Redesigning a Two-Helix Minibinder Against an S1 RNA-Binding Domain-Containing Protein

The target is a bacterial S1 RNA-binding domain-containing protein, and the site considered here poses a mixed chemical problem. One part is a helix whose nonpolar side chains sit among both positive and negative charges. Beside it, a short strand and loop offer an aromatic ring, a leucine and backbone groups able to hydrogen bond. A binder must cover the greasy surface without stranding the charges around it. Everything below is computed, not measured: the structures are predicted, and each effect on binding is inferred from how a structure prediction model rates the interface.

Target sequence: MLSPEQIIERAKKWENVFDLYDNQRPINVIVERKVKEGYIVKLKDLDLNGYLKTKKKLEIDQEVEAVIITANYLTKKIELKPANSKINEKKIFKILKKSKKNNIPIKAKILNVMNGGFEISVFGQRGFIPPSHIPKKISENLFSHIGKEYPVYILRVNKENILASLRQIE

Starting binder sequence: KKKKKKKKKKKIAKIWYVAALYVFDIMEEVIKEMVEIVEEAEENGEIDEEEAEEIEEGLNKFGRELIKLELKLEEIYAKLQ

Co-folded model of the target and the binder:
């Protein structure tokens, strides 16, 4: 039976895991041992173990930058893959293209104000919201929205450009 | 008199804060047992793989909400001190 302090510490660790997962933010992991189709790793600074799925040859104690692809709190299972994998990018772009086709909004984080519009992050990929696609209420104070997350509709997606809208697309 | 009432309220708040954390921890153990039941049901053919994955995804989302509540309770408790 955990103490109250241990319950809170566990909750803080897993909130960080879910933040990394939700934002697809990379984390460094340390290779501990070889297993089938990958490695058991330790998530640096979180003192949690995970499974790094990769065909790359890695050495024990090697530090690798990875992204969480599965996080299950109940089973305590964390699955990761190496950061900047081309396979990961292909899956992300498939999701974005499906979102565009079906007019389904996707969560985006406002990174900066640029050319009167927003530079955004969508699943860790850079994108842009043109000024004409920003509602008047938001455009009255553009800088106040930096760091905030909004549902956006995908206008265009390719490897070099993601264009999105804060306006619902008909 | 106001100081005595305020100290008594802080004691009561701590008791319920600790109790709430233990209740949530017990709830986590219950849903862990539910995951085992779902996995056994899949092995026995009582539900298919898609049904099992859907149920386990819902239980994981519930677990994420428990974590949020634990952290929110700590925040509220800290403000009452």
């Amino acid at each position: 039976m955990l103490s109250p302090e241990q319950i809170i510490e566990r909750a803080k660790k897993w909130e960080n895991v879910f933040d990394l997962y939700d934002n697809q933010r990379p984390i460094n992991v340390i290779v501990e041992r070889k297993v089938k189709e990958g490695y058991i790793v330790k998530l640096k600074d979180l003192d949690l173990n995970g499974y790094l799925k990769t065909k790359k040859k890695l050495e024990i104690d090697q530090e690798v930058e990875a992204v969480i692809i599965t996080a299950n709190y109940l089973t305590k299972k964390i699955e990761l893959k190496p950061a900047n994998s081309k396979i990961n990018e292909k899956k992300i772009f498939k999701i974005l293209k499906k979102s565009k086709k079906n007019n389904i909004p996707i969560k985006a984080k406002i990174l900066n104000v640029m050319n009167g519009g927003f530079e955004i992050s969508v699943f860790g990929q850079r994108g842009f919201i043109p000024p004409s696609h920003i509602p008047k209420k938001i455009s009255e104070n553009l800088f106040s929205h930096i760091g905030k997350e909004y549902p956006v509709y995908i206008l265009r997606v390719n490897k070099e450009n993601i264009l999105a809208s804060l306006r619902q697309i008909e | 008199k106001k100081k005595k009432k305020k100290k008594k309220k802080k004691k009561i708040a701590k008791i319920w804060y600790v109790a709430a954390l233990y209740v949530f921890d017990i709830m986590e153990e219950v849903i862990k047992e539910m995951v085992e039941i779902v996995e056994e049901a899949e092995e026995n053919g009582e539900i298919d793989e898609e049904e099992a994955e859907e149920i386990e995804e819902g239980l994981n989302k519930f677990g994420r909400e428990l974590i949020k509540l634990e952290l929110k309770l700590e925040e509220i408790y800290a403000k009452l001190q």

The binder is an 81-residue minibinder that meets the target with two helices. In its first helix, Val18, Leu21 and Tyr22 lie against the start of the target's helix, around Pro4, Ile7 and Ile8, while Ile31 and Val35 reach the target's Leu74. In its second helix, Ile67 and Leu71 cover the target's Ala11 and neighboring residues, Arg64 pairs with the target's Asp22, and Asn60 hydrogen bonds to the target's backbone at Ala71 and Tyr73. This starting sequence is the first working design.

The first variant carries Ile31→Leu + Arg64→Phe + Glu70→Tyr. In the working design, Ile31 packs against the target's Leu74, Arg64 lies on Phe18 and forms a salt bridge with Asp22, and Glu70 rests on Ile7. Introducing the three mutations into the binder is predicted to decrease its affinity for the target greatly, so the working design stands. The model finds no reliable placement for the variant, so no new contacts can be read. One plausible factor is that phenylalanine cannot replace the charge pairing of Arg64 with Asp22, though the three mutations are not separated.

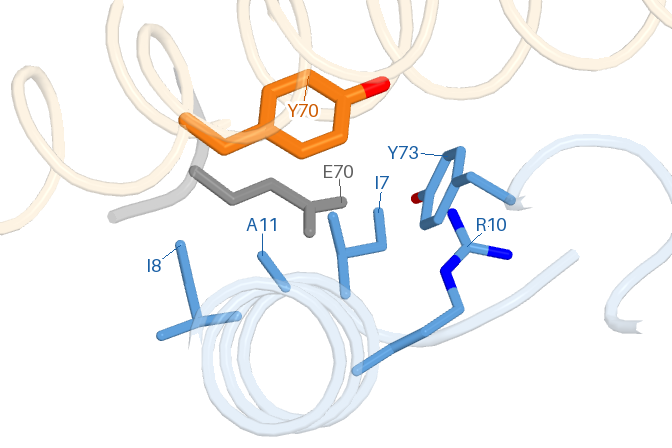
Close-up of Glu70→Tyr, with the old side chain in gray, the new one in orange and the target's Ile7, Ile8, Arg10, Ala11 and Tyr73 in blue. Throughout, dashed lines are the polar contacts of just the one model drawn; the text goes by what most predictions agree on, which may be fewer bonds.

The next variant combines Val18→Glu + Leu21→Arg. Val18 packs against the target's Pro4, and Leu21 covers Pro4, Ile7 and Ile8. The pair leaves the binder a much weaker one by prediction, and neither mutation is kept. Again the modelled complex has no dependable arrangement. Placing two charged side chains against a nonpolar patch probably carries a burial cost that nothing nearby repays.

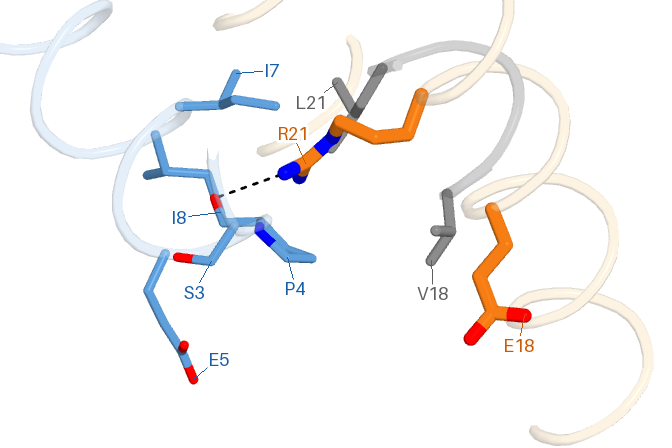
Close-up of Leu21→Arg and Val18→Glu, with the target's Ser3, Pro4, Glu5, Ile7 and Ile8 drawn.

Tyr22→Ala + Ile67→Gly + Leu71→Phe comes next. Tyr22 touches the target's Met1, Pro4 and Ile7; Ile67 packs against Ala11, Phe18 and Tyr73; Leu71 covers Ala11, Lys12 and Glu15. Variant versus working design, predicted binding: a large advantage to the working design, which is retained. The predicted pose is too uncertain to yield contacts. Glycine removes the nonpolar side chain that Ile67 supplies, a likely contributor, although the other two changes may matter as well.

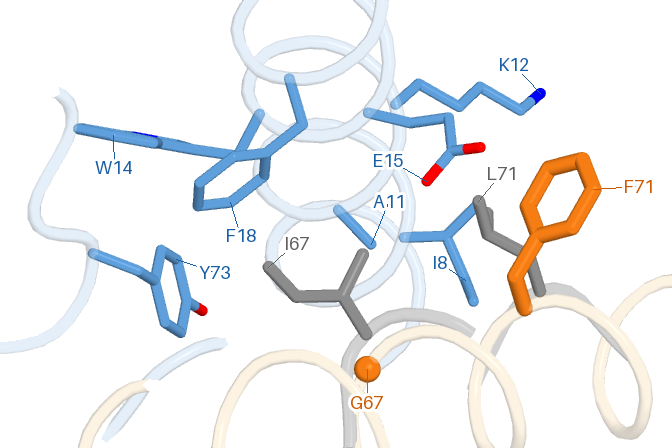
Close-up of Leu71→Phe and Ile67→Gly, the variant laid onto the earlier design's pose, with the target's Ile8, Ala11, Lys12, Trp14, Glu15, Phe18 and Tyr73 drawn.

The following variant has Leu21→Tyr + Tyr22→Phe + Lys32→Leu. Leu21 and Tyr22 make the contacts already described, while Lys32 sits near the target's Lys76, a like charge. The variant is predicted to behave as a compromised binder, and the working design is unchanged. Tyr21 still covers Pro4, Ile7 and Ile8, and Leu32 gains packing on Leu74, but Phe22 keeps only Met1. Elsewhere, Val18 loses Pro4, and the binder's Asp25 exchanges its salt bridge with the target's Arg10 for a hydrogen bond to the backbone of Leu2. The unpaired charge on Arg10 may explain part of the loss.

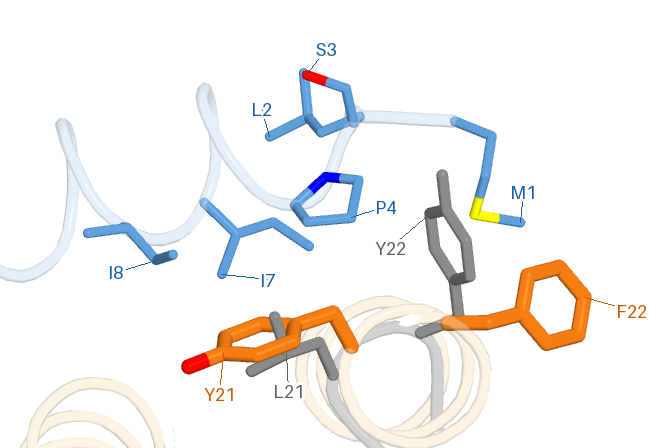
Close-up of Leu21→Tyr and Tyr22→Phe, with the target's Met1, Leu2, Ser3, Pro4, Ile7 and Ile8 drawn.

Asp25→Tyr + Lys32→Arg is then tried. Asp25 packs on the target's Ile7 and forms a salt bridge with Arg10; Lys32 remains close to Lys76. With both mutations, the overall complex seems more tightly bound in the prediction, and Tyr25 and Arg32 enter the working design. Tyr25 spreads over Met1, Leu2, Ile7 and Arg10. Arg32 packs on Leu74 and hydrogen bonds to the backbone of Tyr73 and Leu74, despite lying near the positive Arg10 and Lys76. Tyr22 also gains a hydrogen bond to the backbone of Leu2. The larger aromatic surface at position 25 may outweigh the lost salt bridge, but the pair is not dissected.

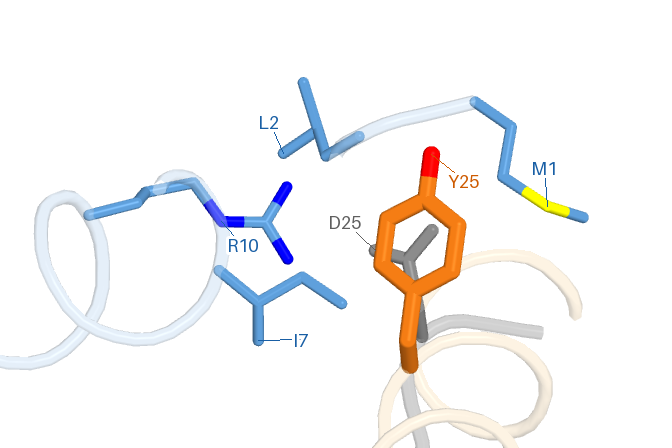
Close-up of Asp25→Tyr, with the target's Met1, Leu2, Ile7 and Arg10 drawn.

Another variant brings in Tyr22→Asp + Tyr25→Glu + Ile26→Glu. Tyr22 and Tyr25 contact the target's first residues as just described, whereas Ile26 has no steady contact. Introducing these mutations is predicted to leave the binder's affinity about unchanged, and they are not carried forward. Asp22 and Glu26 make no steady contact, but Glu25 packs on Ile7 and restores a salt bridge with Arg10. The binder's Glu28 now pairs with Lys76 and its Glu70 with Arg10, while Glu74 loses its salt bridge with Lys12 and Arg32 its hydrogen bond to the backbone of Tyr73. New charge pairing may offset the lost aromatic contact.

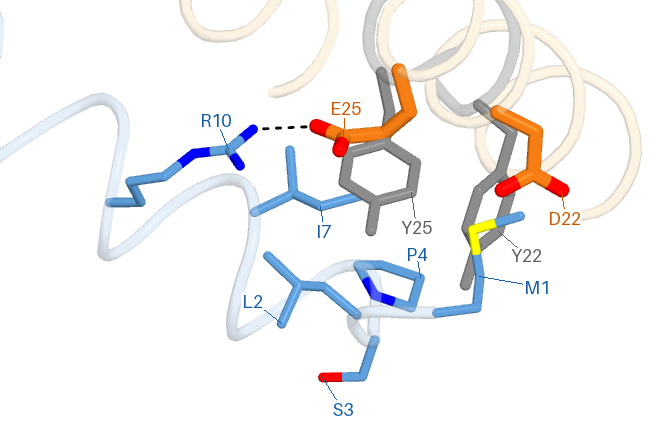
Close-up of Tyr25→Glu and Tyr22→Asp, with the target's Met1, Leu2, Ser3, Pro4, Ile7 and Arg10 drawn.

Val18→Phe + Leu59→Gly + Glu70→Leu follows. Val18 packs on the target's Pro4, Leu59 only grazes Leu74, and Glu70 rests on Ile7. The trio leaves the binder weaker, according to the prediction, and the working design is kept. Phe18 still meets Pro4, Gly59 remains marginal, and Leu70 moves to Ile8, which Leu71 now also touches. Glu28 gains a salt bridge with Lys76, but Tyr22 loses its packing on Pro4 and Ile7 and its hydrogen bond to Leu2. Glycine may loosen the binder's second helix, although the contacts do not settle which mutation is costly.

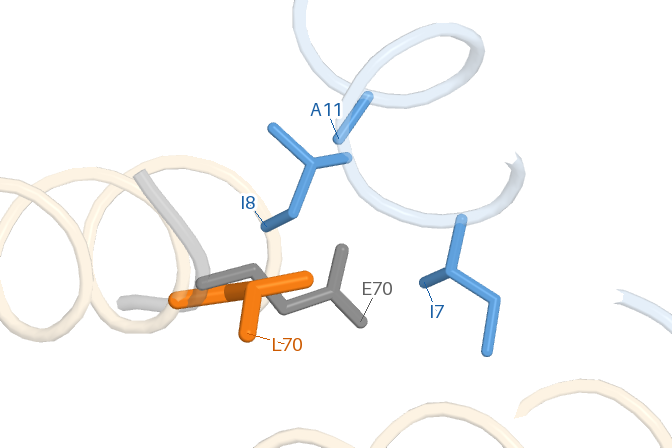
Close-up of Glu70→Leu, with the target's Ile7, Ile8 and Ala11 drawn.

The next combination is Ile31→Leu + Val35→Thr + Glu70→Lys. Ile31 and Val35 both pack on the target's Leu74, and Glu70 lies on Ile7. Variant versus working design, predicted binding: advantage to the variant, so Leu31, Thr35 and Lys70 are carried forward. Leu31 keeps Leu74, Thr35 shifts to Thr75, and Lys70 stays on Ile7 while adding a hydrogen bond to Tyr73. Some contacts disappear: Leu21 with Ile7, Tyr25 with Arg10, and Arg32 with the backbone of Tyr73. The added polar contact of Lys70 is a reasonable but unisolated explanation. Leu31 also occurs in the first variant, and its presence here suggests that it is not what undid that one.

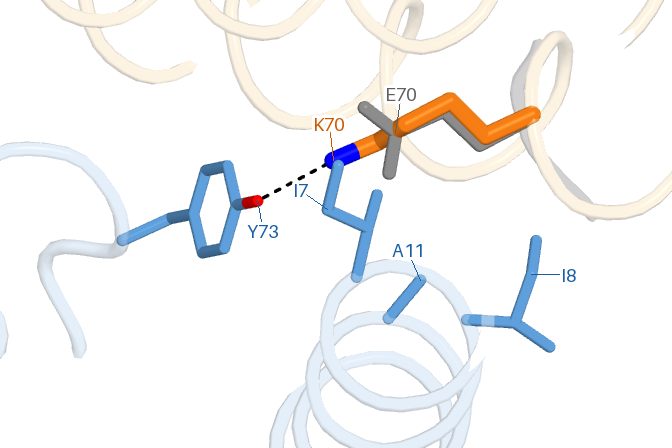
Close-up of Glu70→Lys, with the target's Ile7, Ile8, Ala11 and Tyr73 drawn.

Gly63→Trp + Ile67→Leu + Leu71→His tests the second helix again. Gly63 comes only marginally near the target's Tyr73 and Leu74; Ile67 and Leu71 retain the packing described earlier. The variant is predicted to behave as a severely compromised binder, and the working design remains. No trustworthy pose emerges, so the fate of each contact is unknown. The bulk of tryptophan in place of glycine may not fit between the partners, but the effect cannot be assigned to it alone.

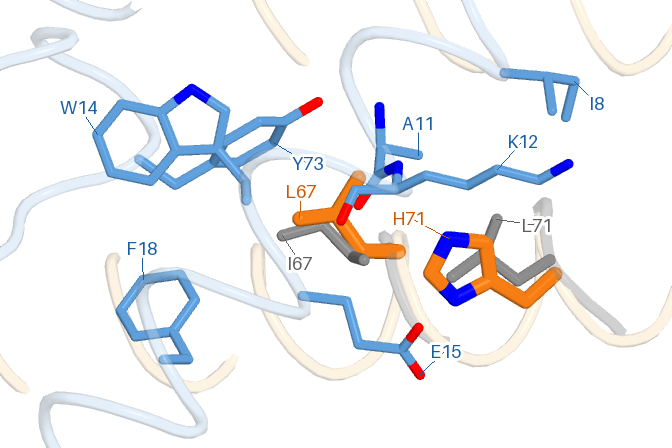
Close-up of Ile67→Leu and Leu71→His, the variant laid onto the earlier design's pose, with the target's Ile8, Ala11, Lys12, Trp14, Glu15, Phe18 and Tyr73 drawn.

A further variant contains Glu28→Ile + Ile67→Lys + Lys70→Leu. Glu28 forms a salt bridge with the target's Arg10 and both packs on and hydrogen bonds to Tyr73. Ile67 covers Ala11, Phe18 and Tyr73, and Lys70 packs on Ile7 and hydrogen bonds to Tyr73. With these mutations, the overall complex seems more loosely bound in the model, and none is adopted. Ile28 retains only packing on Tyr73, and Leu70 only Ile7. Lys67 touches Ala11, Trp14, Phe18 and Tyr73 and gains a salt bridge with Glu15. The polar contacts lost with Glu28 may outweigh that gain.

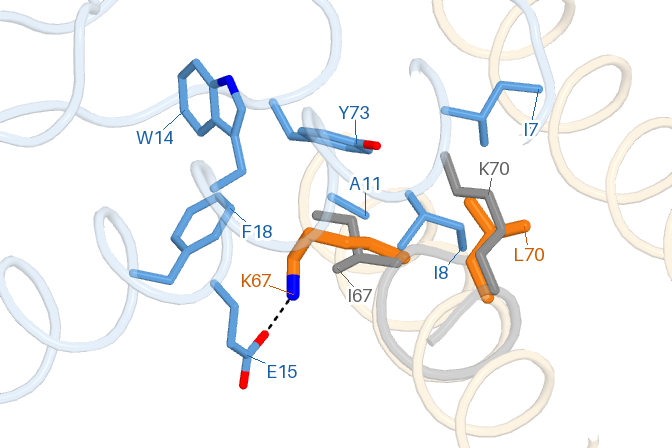
Close-up of Ile67→Lys and Lys70→Leu, with the target's Ile7, Ile8, Ala11, Trp14, Glu15, Phe18 and Tyr73 drawn.

Val18→Pro + Leu21→Phe returns to the first helix. Val18 packs on the target's Pro4, and Leu21 on Pro4 and Ile8. Introducing the pair is predicted to decrease the binder's affinity for the target, and the working design persists. Pro18 has no steady contact, whereas Phe21 reaches Pro4, Ile7 and Ile8, and Leu71 gains Ile8. Tyr22 loses Pro4, Ile7 and its hydrogen bond to the backbone of Leu2. Proline fits poorly within a helix, so it may disturb this segment despite the broader contact of Phe21.

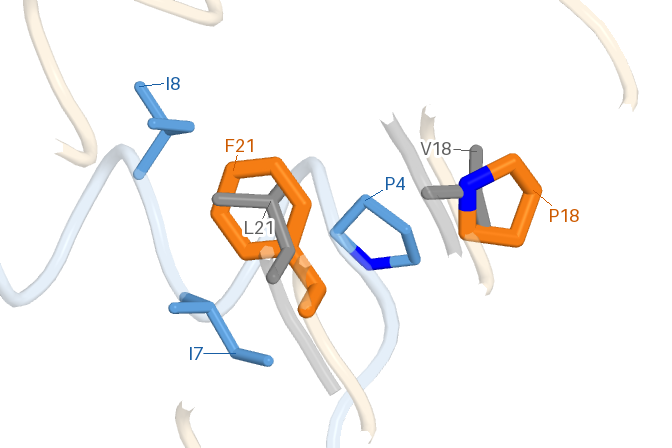
Close-up of Leu21→Phe and Val18→Pro, with the target's Pro4, Ile7 and Ile8 drawn.

In Val18→Tyr + Thr35→Ile, the replaced residues pack on the target's Pro4 and Thr75, respectively. The mutations leave the binder about equally good by prediction, and they are not carried forward. Tyr18 still packs on Pro4, and Ile35 touches both Leu74 and Thr75. Arg32 also packs on Leu74, and Glu74 forms a salt bridge with Lys12. The contacts do not explain why these apparent gains bring no clear improvement.

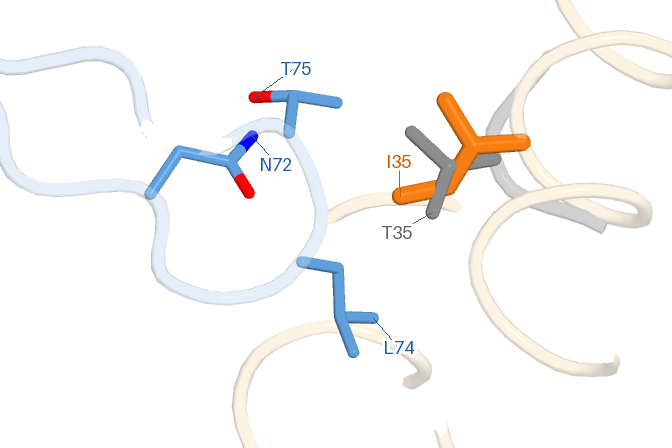
Close-up of Thr35→Ile, with the target's Asn72, Leu74 and Thr75 drawn.

Tyr17→Phe + Glu28→Asp is a conservative pair. Tyr17 makes only slight contact with the target's Ile8, while Glu28 engages Arg10 and Tyr73. Variant versus working design, predicted binding: about a tie, and the working design is left as it is. Phe17 has no steady contact, but Asp28 preserves the salt bridge, hydrogen bond and packing of Glu28. Tyr25 regains Arg10, and Arg32 regains Leu74 and the backbone of Tyr73, while Lys70 loses Ile7. Aspartate keeps the negative charge, which probably accounts for the tolerance at position 28.

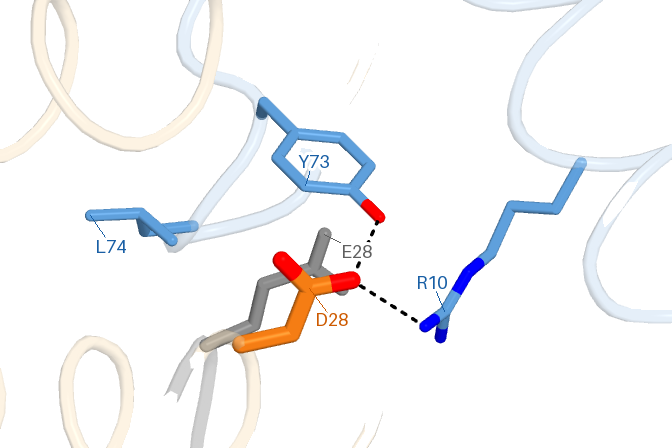
Close-up of Glu28→Asp, with the target's Arg10, Tyr73 and Leu74 drawn.

Tyr22→His + Glu57→Gln + Asn60→Thr changes both helices. Tyr22 packs on the target's Met1, Pro4 and Ile7 and hydrogen bonds to the backbone of Leu2. Glu57 is only marginally near Lys98, and Asn60 packs on Asn72 and hydrogen bonds to the backbone of Ala71 and Tyr73. The variant is predicted to behave as a badly compromised binder, and all three mutations are dropped. His22 keeps only Met1, Gln57 has no steady contact, and Thr60 merely grazes Asn72 and Leu74. Leu21, Ile26 and Arg32 gain packing on Ile7, Met1 and Leu74, respectively. Losing the hydrogen bonds of Asn60 is the likeliest cost, since Tyr22→Asp sits in an earlier variant that holds its own.

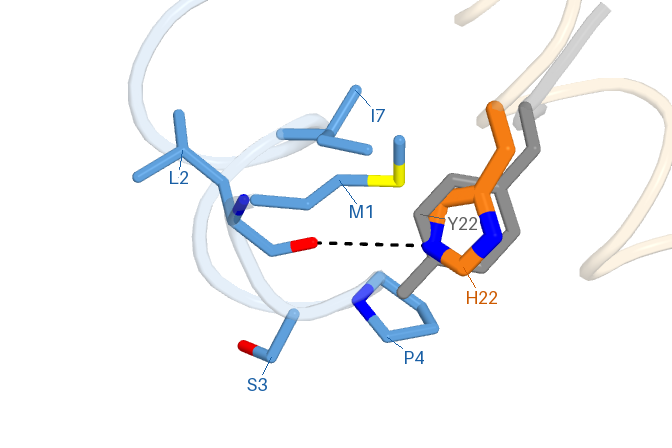
Close-up of Tyr22→His, with the target's Met1, Leu2, Ser3, Pro4 and Ile7 drawn.

Tyr25→Glu + Glu28→Asp + Gly63→Ala is tried next. Tyr25 packs on the target's Met1, Leu2 and Ile7; Glu28 contacts Arg10 and Tyr73; Gly63 makes slight contact with Tyr73 and Leu74. With these mutations, the overall complex seems more tightly bound in the prediction, and Glu25, Asp28 and Ala63 join the working design. Glu25 packs on Ile7 and takes over the salt bridge with Arg10, while Asp28 keeps its packing and hydrogen bond to Tyr73. Ala63 now packs on Leu74. Tyr22 loses Pro4, and Lys70 loses both Ile7 and its hydrogen bond to Tyr73. The small nonpolar surface added by Ala63 may help, but no variant isolates it.

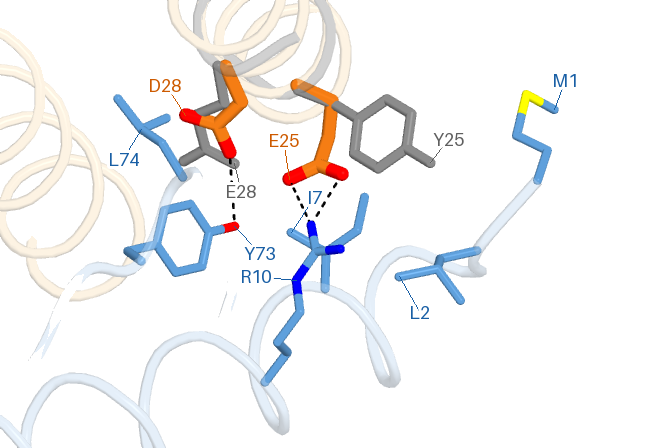
Close-up of Tyr25→Glu and Glu28→Asp, with the target's Met1, Leu2, Ile7, Arg10, Tyr73 and Leu74 drawn.

Tyr22→Asn + Glu56→Ile alters two further sites. Tyr22 packs on the target's Met1 and Ile7 and hydrogen bonds to the backbone of Leu2; Glu56 has only slight contact with Asn72. Introducing the pair is predicted to leave the binder's affinity about unchanged, and neither mutation is adopted. Asn22 only grazes Ile7, and Ile56 remains marginal. The contacts of Tyr22 may therefore contribute little, although a small benefit from Ile56 could mask a loss.

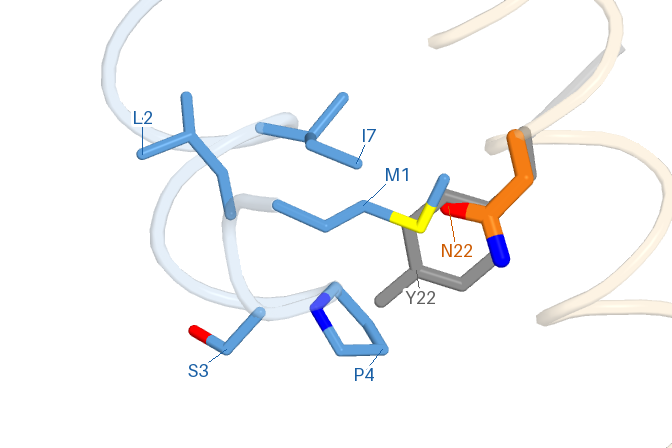
Close-up of Tyr22→Asn, with the target's Met1, Leu2, Ser3, Pro4 and Ile7 drawn.

The overall best is thus the working design containing Glu25, Asp28, Leu31, Arg32, Thr35, Ala63 and Lys70. It is predicted to bind far better than the starting sequence, with a confidently modelled interface.

Final binder sequence: KKKKKKKKKKKIAKIWYVAALYVFEIMDEVLREMTEIVEEAEENGEIDEEEAEEIEEGLNKFARELIKLKLKLEEIYAKLQ

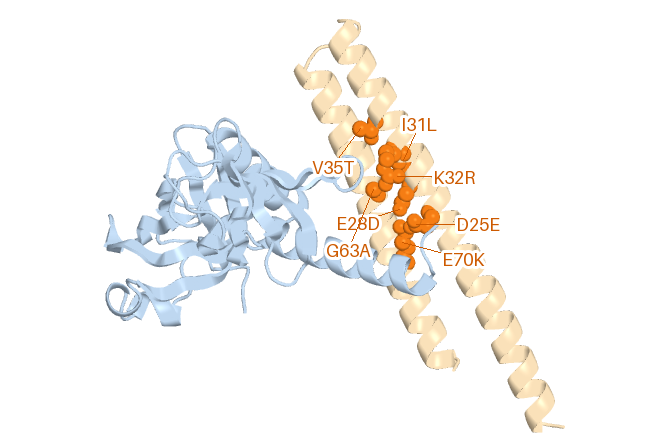
The whole final complex, with the target in pale blue, the binder in pale orange and the side chains that differ from the start shown as orange spheres.

Taken together, the predictions favor a binder that matches this target's nonpolar helix face with compact nonpolar side chains. Ile67 and Leu71 carry much of the second helix's packing, around the target's Ala11 and Phe18, and every variant that changes them is predicted to be weaker, though always alongside other mutations. Leu21 and Val18 play a similar role near Pro4 and Ile8. Position 18 appears to accept tyrosine, but charge at both positions, or proline at 18 beside Phe21, accompanies a loss.

The surrounding polar groups need specific partners. An acidic residue at position 25 can pair with the target's Arg10, although tyrosine also works there, and an acidic residue at 28 can hold Tyr73. Asn60 and Arg32 reach the target's backbone near Tyr73 and Leu74, and Arg64 pairs with Asp22. At position 70, lysine appears in an improved combination, whereas leucine appears only in weaker ones. Position 63 seems to suit alanine better than tryptophan, and position 22 is comparatively tolerant. The predictions advise against burying unpaired charge, inserting glycine or proline into the helices, or giving up the polar contacts of Asn60 and Arg64. Because most mutations are tested together, these remain preferences for each position, not separately established effects.